The target is a bacterial ABM domain-containing protein.

Target sequence: MSVRVTLNCQVKPDQFQTLLPFLEDNLPNVRGFKGNMQVKVLFDEKNNEMFLDEEWLTLESHQAYLNFIEQNGILEELGSFLLAPPTIKYFDKVEI

Starting minibinder: SREENKKIILSIVREFFKKKGVSRAQEKYEEYLKDDKNFSELERDFVKLKNTASAKQLVENYSERFLYLLEEEEKKASQ

This is the structural model for those sequences.
Amino acid sequence: MSVRVTLNCQVKPDQFQTLLPFLEDNLPNVRGFKGNMQVKVLFDEKNNEMFLDEEWLTLESHQAYLNFIEQNGILEELGSFLLAPPTIKYFDKVEI
Amino acid sequence: SREENKKIILSIVREFFKKKGVSRAQEKYEEYLKDDKNFSELERDFVKLKNTASAKQLVENYSERFLYLLEEEEKKASQ
Repeated sequence: MSVRVTLNCQVKPDQFQTLLPFLEDNLPNVRGFKGNMQVKVLFDEKNNEMFLDEEWLTLESHQAYLNFIEQNGILEELGSFLLAPPTIKYFDKVEI
Repeated sequence: SREENKKIILSIVREFFKKKGVSRAQEKYEEYLKDDKNFSELERDFVKLKNTASAKQLVENYSERFLYLLEEEEKKASQ
């Protein structure tokens, strides 16, 4: 069963437009990392909040991805656009 | 070129589904990719990753997602 992963990101004032090129360059890397099934980017302009809605084959595949971007500096670069570290949560699908 | 990209992408797709042994799913995914919009979404990311190991993994990830969703749909239909 796949895992739903959410990242809530509080973007620095006026930084979303400079964040967009970073996302455009990086999203193919996410989608090309073993175990990624989907990533979508949503933005709440009113609250300046970006929401990354992701699906991964396994928890372990997402954890491997996080380690990879921590080691190669991508996580730090993402953090430079944010007021605080992303809030990361993991969910299982409920059959209803 | 788009034709060259298409040949490479379809080769990876076919290898993925052959390895899994699910020829019906392969046929459905290849039909899905005949839609220019669906293919273009995959190709756009593929081009950004071209000449890296991640490009092959990207196509395999897209194929795996399709297989997963198809199996979920068939599972619900059999209930």

All structures here are predicted, and each change's effect is inferred from a model's rating of the interface, not measured.

What does S54D/L58I/R65Y, in the binder's fourth helix, do in the first round? The variant ranks far worse. In the starting design, Ser54 grazes target Gly32, Leu58 rests against target Arg31 and Gly32, and Arg65 lies on target Met37 and hydrogen-bonds to its backbone. The variant has no reliable placement on the target. The added charge, the shifted branch or the rigid ring could each be responsible, and this round cannot separate them.

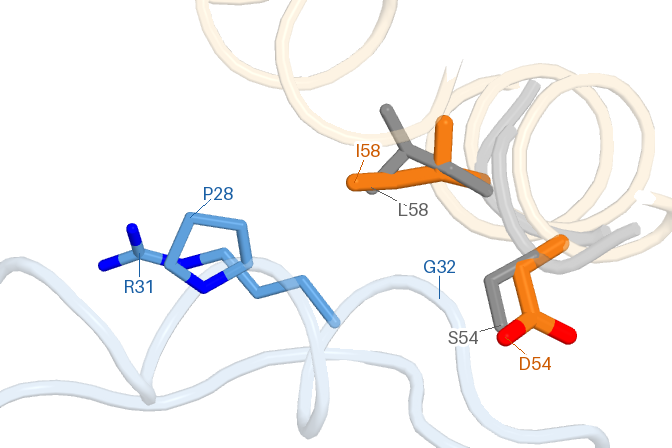
L58I and S54D near target Pro28, Arg31 and Gly32, with old side chains gray, new ones orange and target residues blue. Only one of the repeated predictions is pictured each time, with dashes for its possible hydrogen bonds; the discussion ignores those that don't recur across predictions.

How does N61H, in the same helix, compare with the starting design? Computed binding drops steeply. Binder Asn61 hydrogen-bonds to the backbone of target Arg31 and Phe33, where a helix runs into a loop, but with histidine the model finds no dependable pose. A small amide can both donate and accept hydrogen bonds, and the larger ring probably cannot match its geometry here.

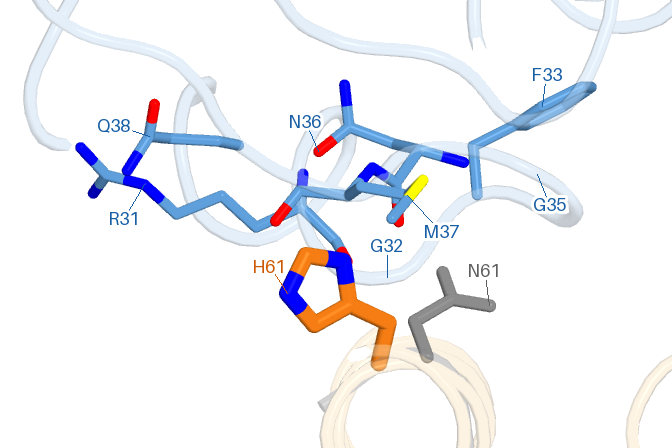
N61H beside the target stretch from Arg31 to Gln38.

What comes of D36E in the binder's third helix? The ranking hardly moves. Neither aspartate nor glutamate keeps a contact with the target, so lengthening this acid has little to act on. The starting design remains the parent sequence.

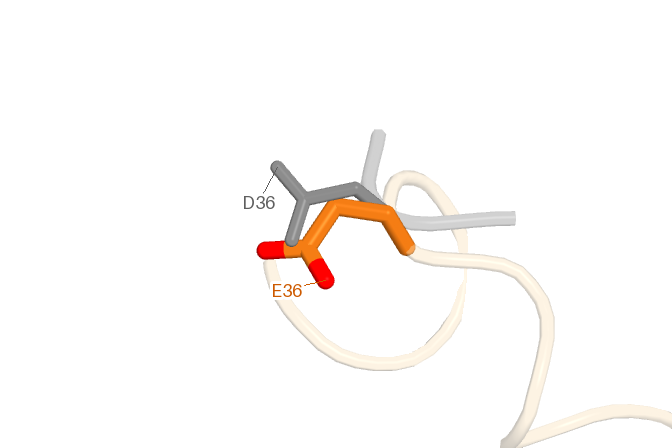
D36E, with no target residue near enough to draw.

And L49F, in the binder loop after the third helix? It is predicted to be harmful. Leu49 sits against target Pro28, whereas the phenylalanine variant cannot be placed with confidence. Aromatic rings often pair well with proline, but this spot may suit only a smaller, more adaptable hydrophobic group.

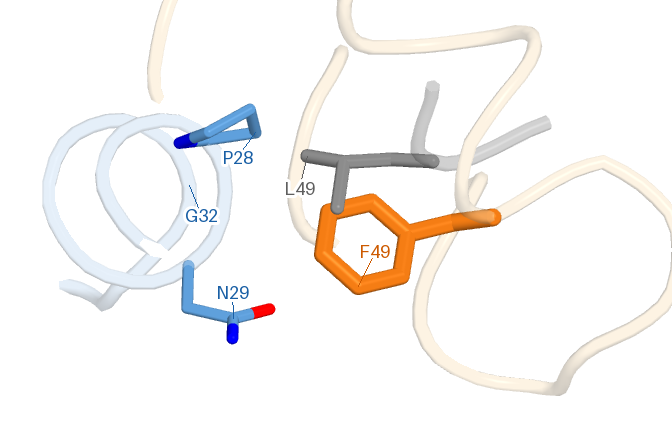
L49F with target Pro28, Asn29 and Gly32.

Does E72D, farther along the fourth helix, make a difference? Computed binding stays about level. Binder Glu72 lies near the similarly charged target Glu95, and so does Asp72. Shortening the side chain leaves any repulsion in place, and the change is not kept.

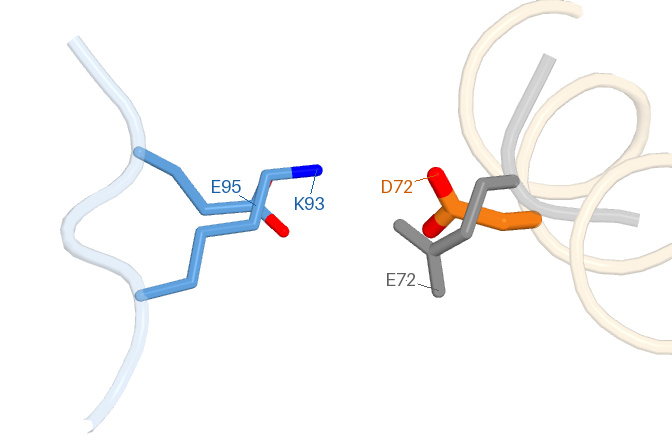
E72D with target Lys93 and Glu95.

How does L69R, one turn back along that helix, fare? It makes a better predicted binder. Leu69 has no lasting contact with the target, while the longer arginine leans on target Met37 and forms a salt bridge with target Glu55. Binder Lys76 also gains a salt bridge, with target Glu95. Arginine's hydrocarbon stem and charged tip plausibly suit this mixed patch of the target's strands. L69R enters the parent sequence.

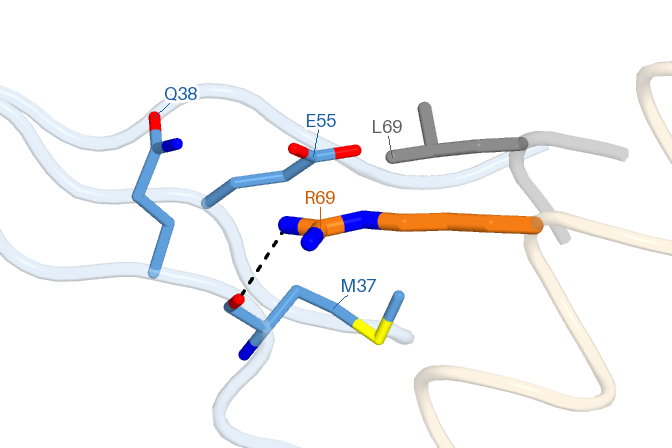
L69R with target Met37, Gln38 and Glu55.

With Arg69 in place, what is the effect of R65I? Computed binding goes up. In the parent sequence, binder Arg65 now touches only target Met37, but isoleucine nestles against Asn36, Met37 and Leu57. Binder Asn61 also gains contact with target Lys34. A compact hydrophobic group seems to fill this site well enough to offset two losses: binder Leu49's contact with target Asn29, and binder Arg69's salt bridge with target Glu55. The change is carried forward.

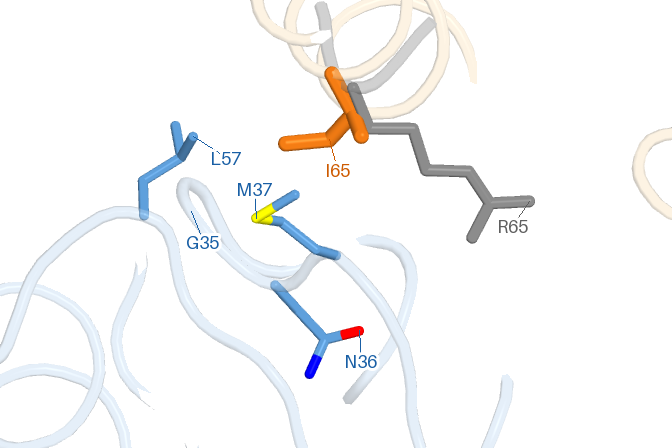
R65I with target Gly35, Asn36, Met37 and Leu57.

What about I65F at the same position? It is far inferior by the score. Phenylalanine keeps target Met37 and reaches Gln38, but gives up Asn36 and Leu57. Binder Asn61 loses its packing against target Gly32 and Lys34 and its hydrogen bond to the Gly35 backbone. New contacts from binder Gln57 to target Gly32 and Lys34, and from Asn61 to target Asn36, do not compensate. The ring probably shifts the helix against the target loop, so shape appears to matter as much as hydrophobicity.

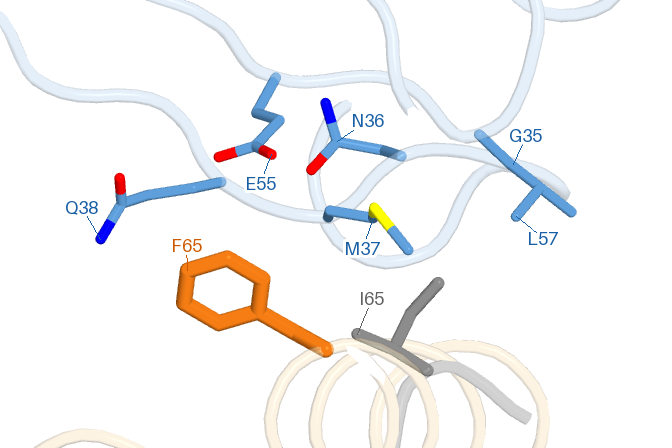
I65F with target Asn36, Met37, Gln38 and Leu57.

How does A53E, early in the fourth helix, turn out? It is predicted to be harmless but no help. Neither residue holds a contact with the target, so the new charge has no partner there. Binder Leu49 regains target Asn29 without a clear benefit, and Ala53 stays.

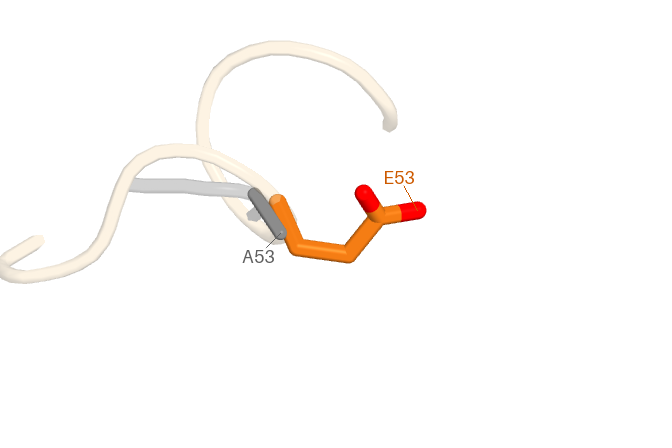
A53E, with no target residue within drawing range.

What happens with K48R in the third helix? The variant ranks about level with the parent sequence. Binder Lys48 hydrogen-bonds to the backbone of target Glu24, forms a salt bridge with Asp25 and lies against Pro28. Arginine retains only the Pro28 contact, which suggests that the polar links add little, perhaps because water competes for them. The change is not adopted here.

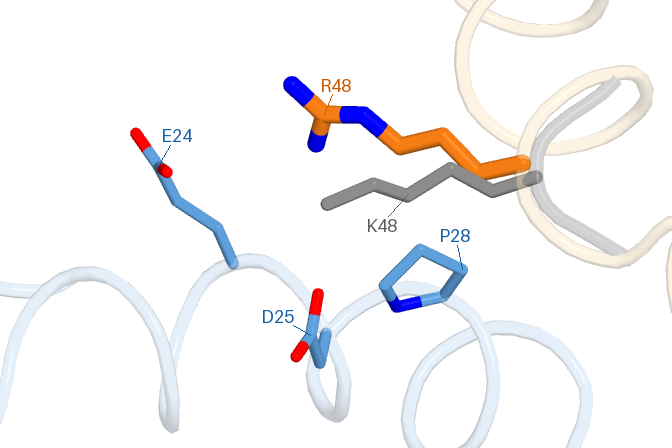
K48R with target Glu24, Asp25 and Pro28.

Where does D45H, also in the third helix, leave the design? It is a much poorer predicted binder. Binder Asp45 touches target Pro28 and forms a salt bridge with target Arg31. Histidine still meets Arg31, but loses both the bridge and the proline contact. Binder Arg44 no longer sits near the positive charge of Arg31, yet that does not rescue the variant. A short acid appears important opposite this target arginine.

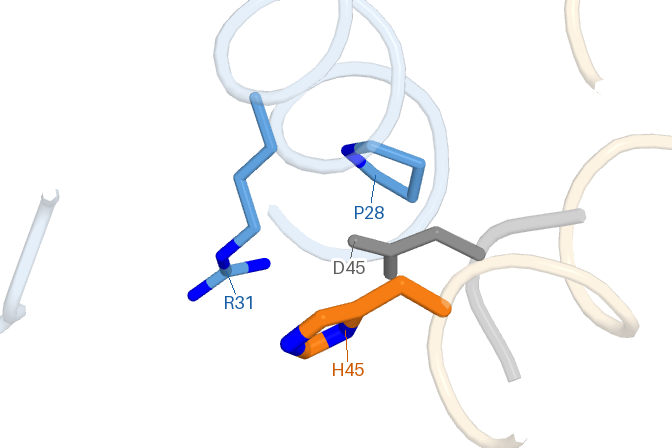
D45H with target Pro28 and Arg31.

What does K48V do? Computed binding is essentially unchanged. Binder Val48 keeps the contact with target Pro28 and drops lysine's links to Glu24 and Asp25. Lysine, arginine and valine all touch the proline and all rank alike, so a positive charge seems optional here. The parent sequence keeps lysine.

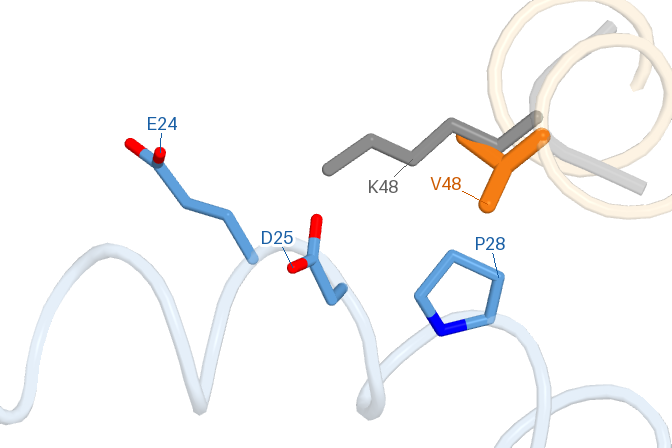
K48V with target Glu24, Asp25 and Pro28.

How does R44Q/Y68N/K76Y, spanning the third and fourth helices, compare? It ranks worse. Binder Gln44 removes a like-charge pairing with target Arg31. Tyr68 covers target Met37 and Leu57 and hydrogen-bonds to the Ser2 backbone, while the smaller Asn68 keeps only Leu57. Tyr76 loses lysine's salt bridge with target Glu95, along with its unfavorable proximity to target Lys93. Binder Arg69 also loses a hydrogen bond to the target's Met37 backbone. The lost contacts may outweigh the relieved repulsions, but no single change can be blamed.

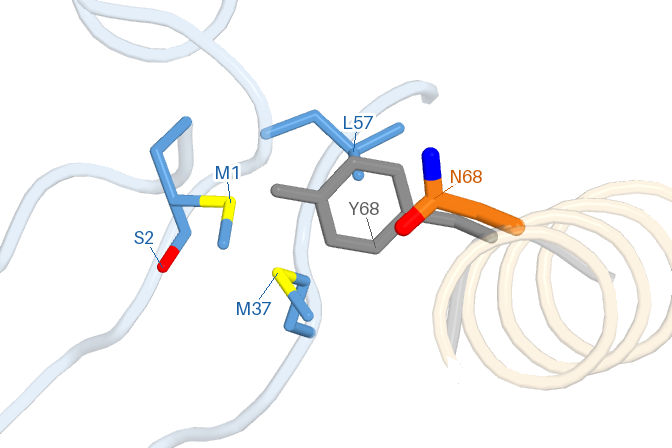
Y68N with target Met1, Ser2, Met37 and Leu57.

What follows from L58E/N61K/R69K in the fourth helix? Computed binding falls sharply, and no trustworthy pose emerges. The changes put an acid where binder Leu58 covers target Arg31 and Gly32, and replace Arg69, which leans on and hydrogen-bonds to target Met37. They also remove Asn61, by now bonded to the backbone of target Arg31, Phe33, Gly35 and Asn36. Losing that amide is a plausible cause given N61H, though the other changes may contribute.

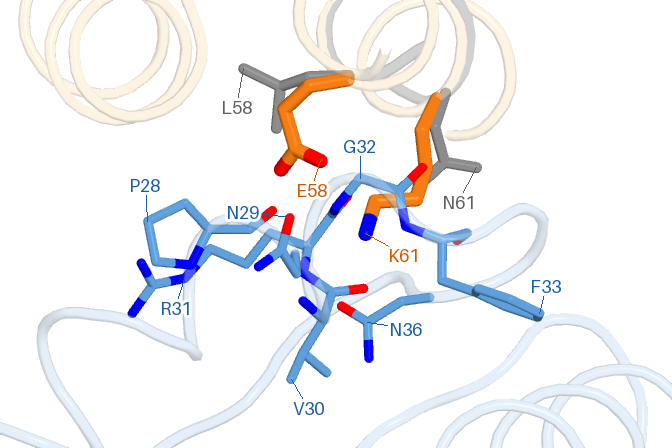
N61K and L58E, overlaid on the parent's pose, near target Pro28 to Phe33 and Asn36.

Does Q26L, in the binder's second helix, matter? It is predicted to be neutral. Neither glutamine nor leucine engages the target steadily, so the extra hydrophobic surface adds nothing evident to the interface. The parent sequence stands.

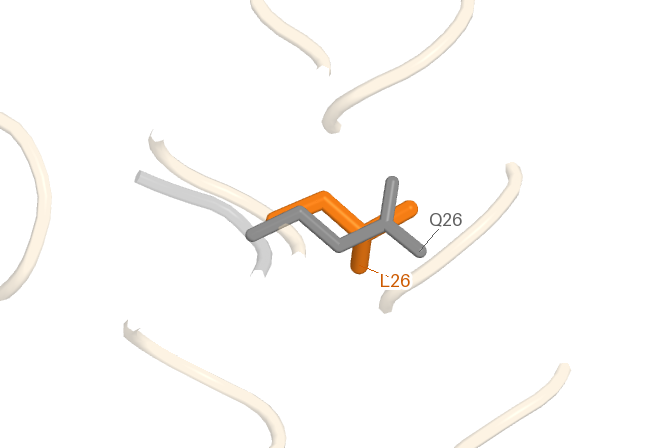
Q26L, with no target residue close enough to show.

What is the result of E43Y/K48R/Y62R, in the third and fourth helices? The variant is superior by the score. Binder position 43 has no stable target contact before or after, and Arg48 again keeps only target Pro28. Tyr62 merely brushes target Arg31, whereas Arg62 lies against it and hydrogen-bonds to the backbone of Arg31, Asn36 and Met37. Binder Leu49 regains target Asn29, while binder Tyr68 loses its bond to target Ser2.

Arginine's tip can donate hydrogen bonds to several backbone carbonyls, and K48R alone is neutral, so Y62R is the likeliest source of the gain. It is never separated from E43Y, however, so this remains an inference. All three changes join the parent sequence.

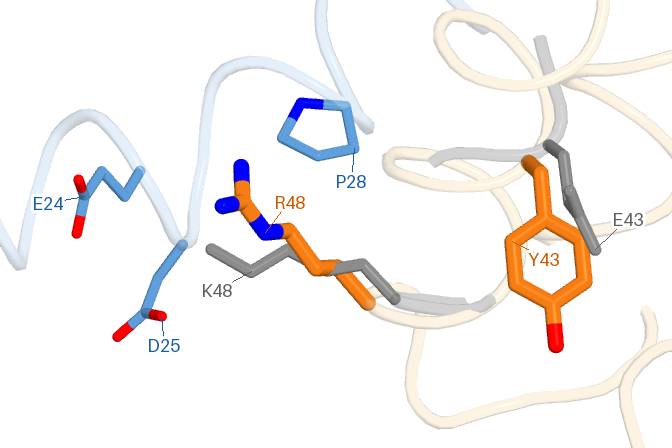
K48R and E43Y, with target Glu24, Asp25 and Pro28.

How does Q57S, in the fourth helix, fare against this parent sequence? It ranks about the same. Binder Gln57 only skims target Gly32, and serine does likewise, so the longer side chain seems to contribute little. The change is not kept.

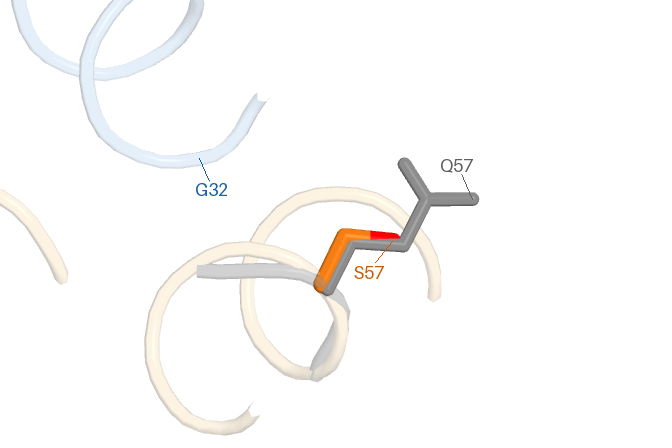
Q57S with target Gly32.

The best design overall carries E43Y/K48R/Y62R/R65I/L69R. It ranks far better than the starting design, and its interface is predicted with confidence.

Final sequence: SREENKKIILSIVREFFKKKGVSRAQEKYEEYLKDDKNFSELYRDFVRLKNTASAKQLVENRSEIFLYRLEEEEKKASQ

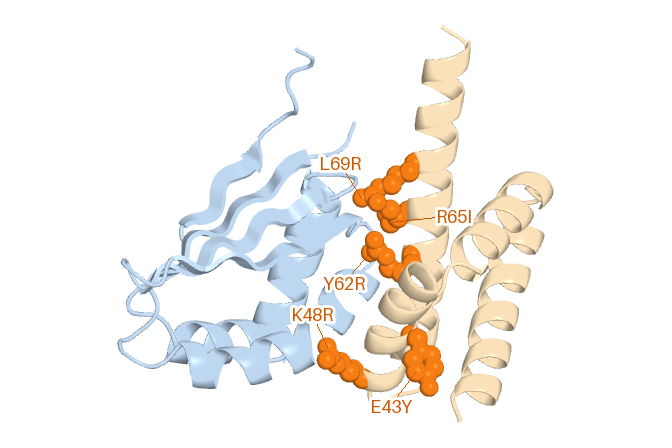
The final complex, with the target pale blue, the binder pale orange and side chains that differ from the start as orange spheres.

Against this target, the predictions favor a binder that hydrogen-bonds to the exposed backbone between target Arg31 and Met37. The small amide of binder Asn61 is central to this, probably supported by the long reach of Arg62. On one side, they favor a short acid at binder position 45 to pair with target Arg31, and leucine at position 49 against target Pro28 and Asn29. Binder Leu58 covers target Arg31 and Gly32, though it is never changed alone. On the other side, target Met37 and Leu57 suit a compact hydrophobic residue, binder Ile65, with Tyr68 alongside and Arg69 reaching Met37.

The predictions disfavor phenylalanine at binder positions 49 and 65, and histidine at 45 and 61. Position 48 accepts charged or hydrophobic side chains that touch target Pro28, and the changes tried at 26, 36, 53, 57 and 72 matter little. Apart from the pairing with target Arg31, the modelled gains seem to depend more on close fit and backbone hydrogen bonds than on preserving salt bridges.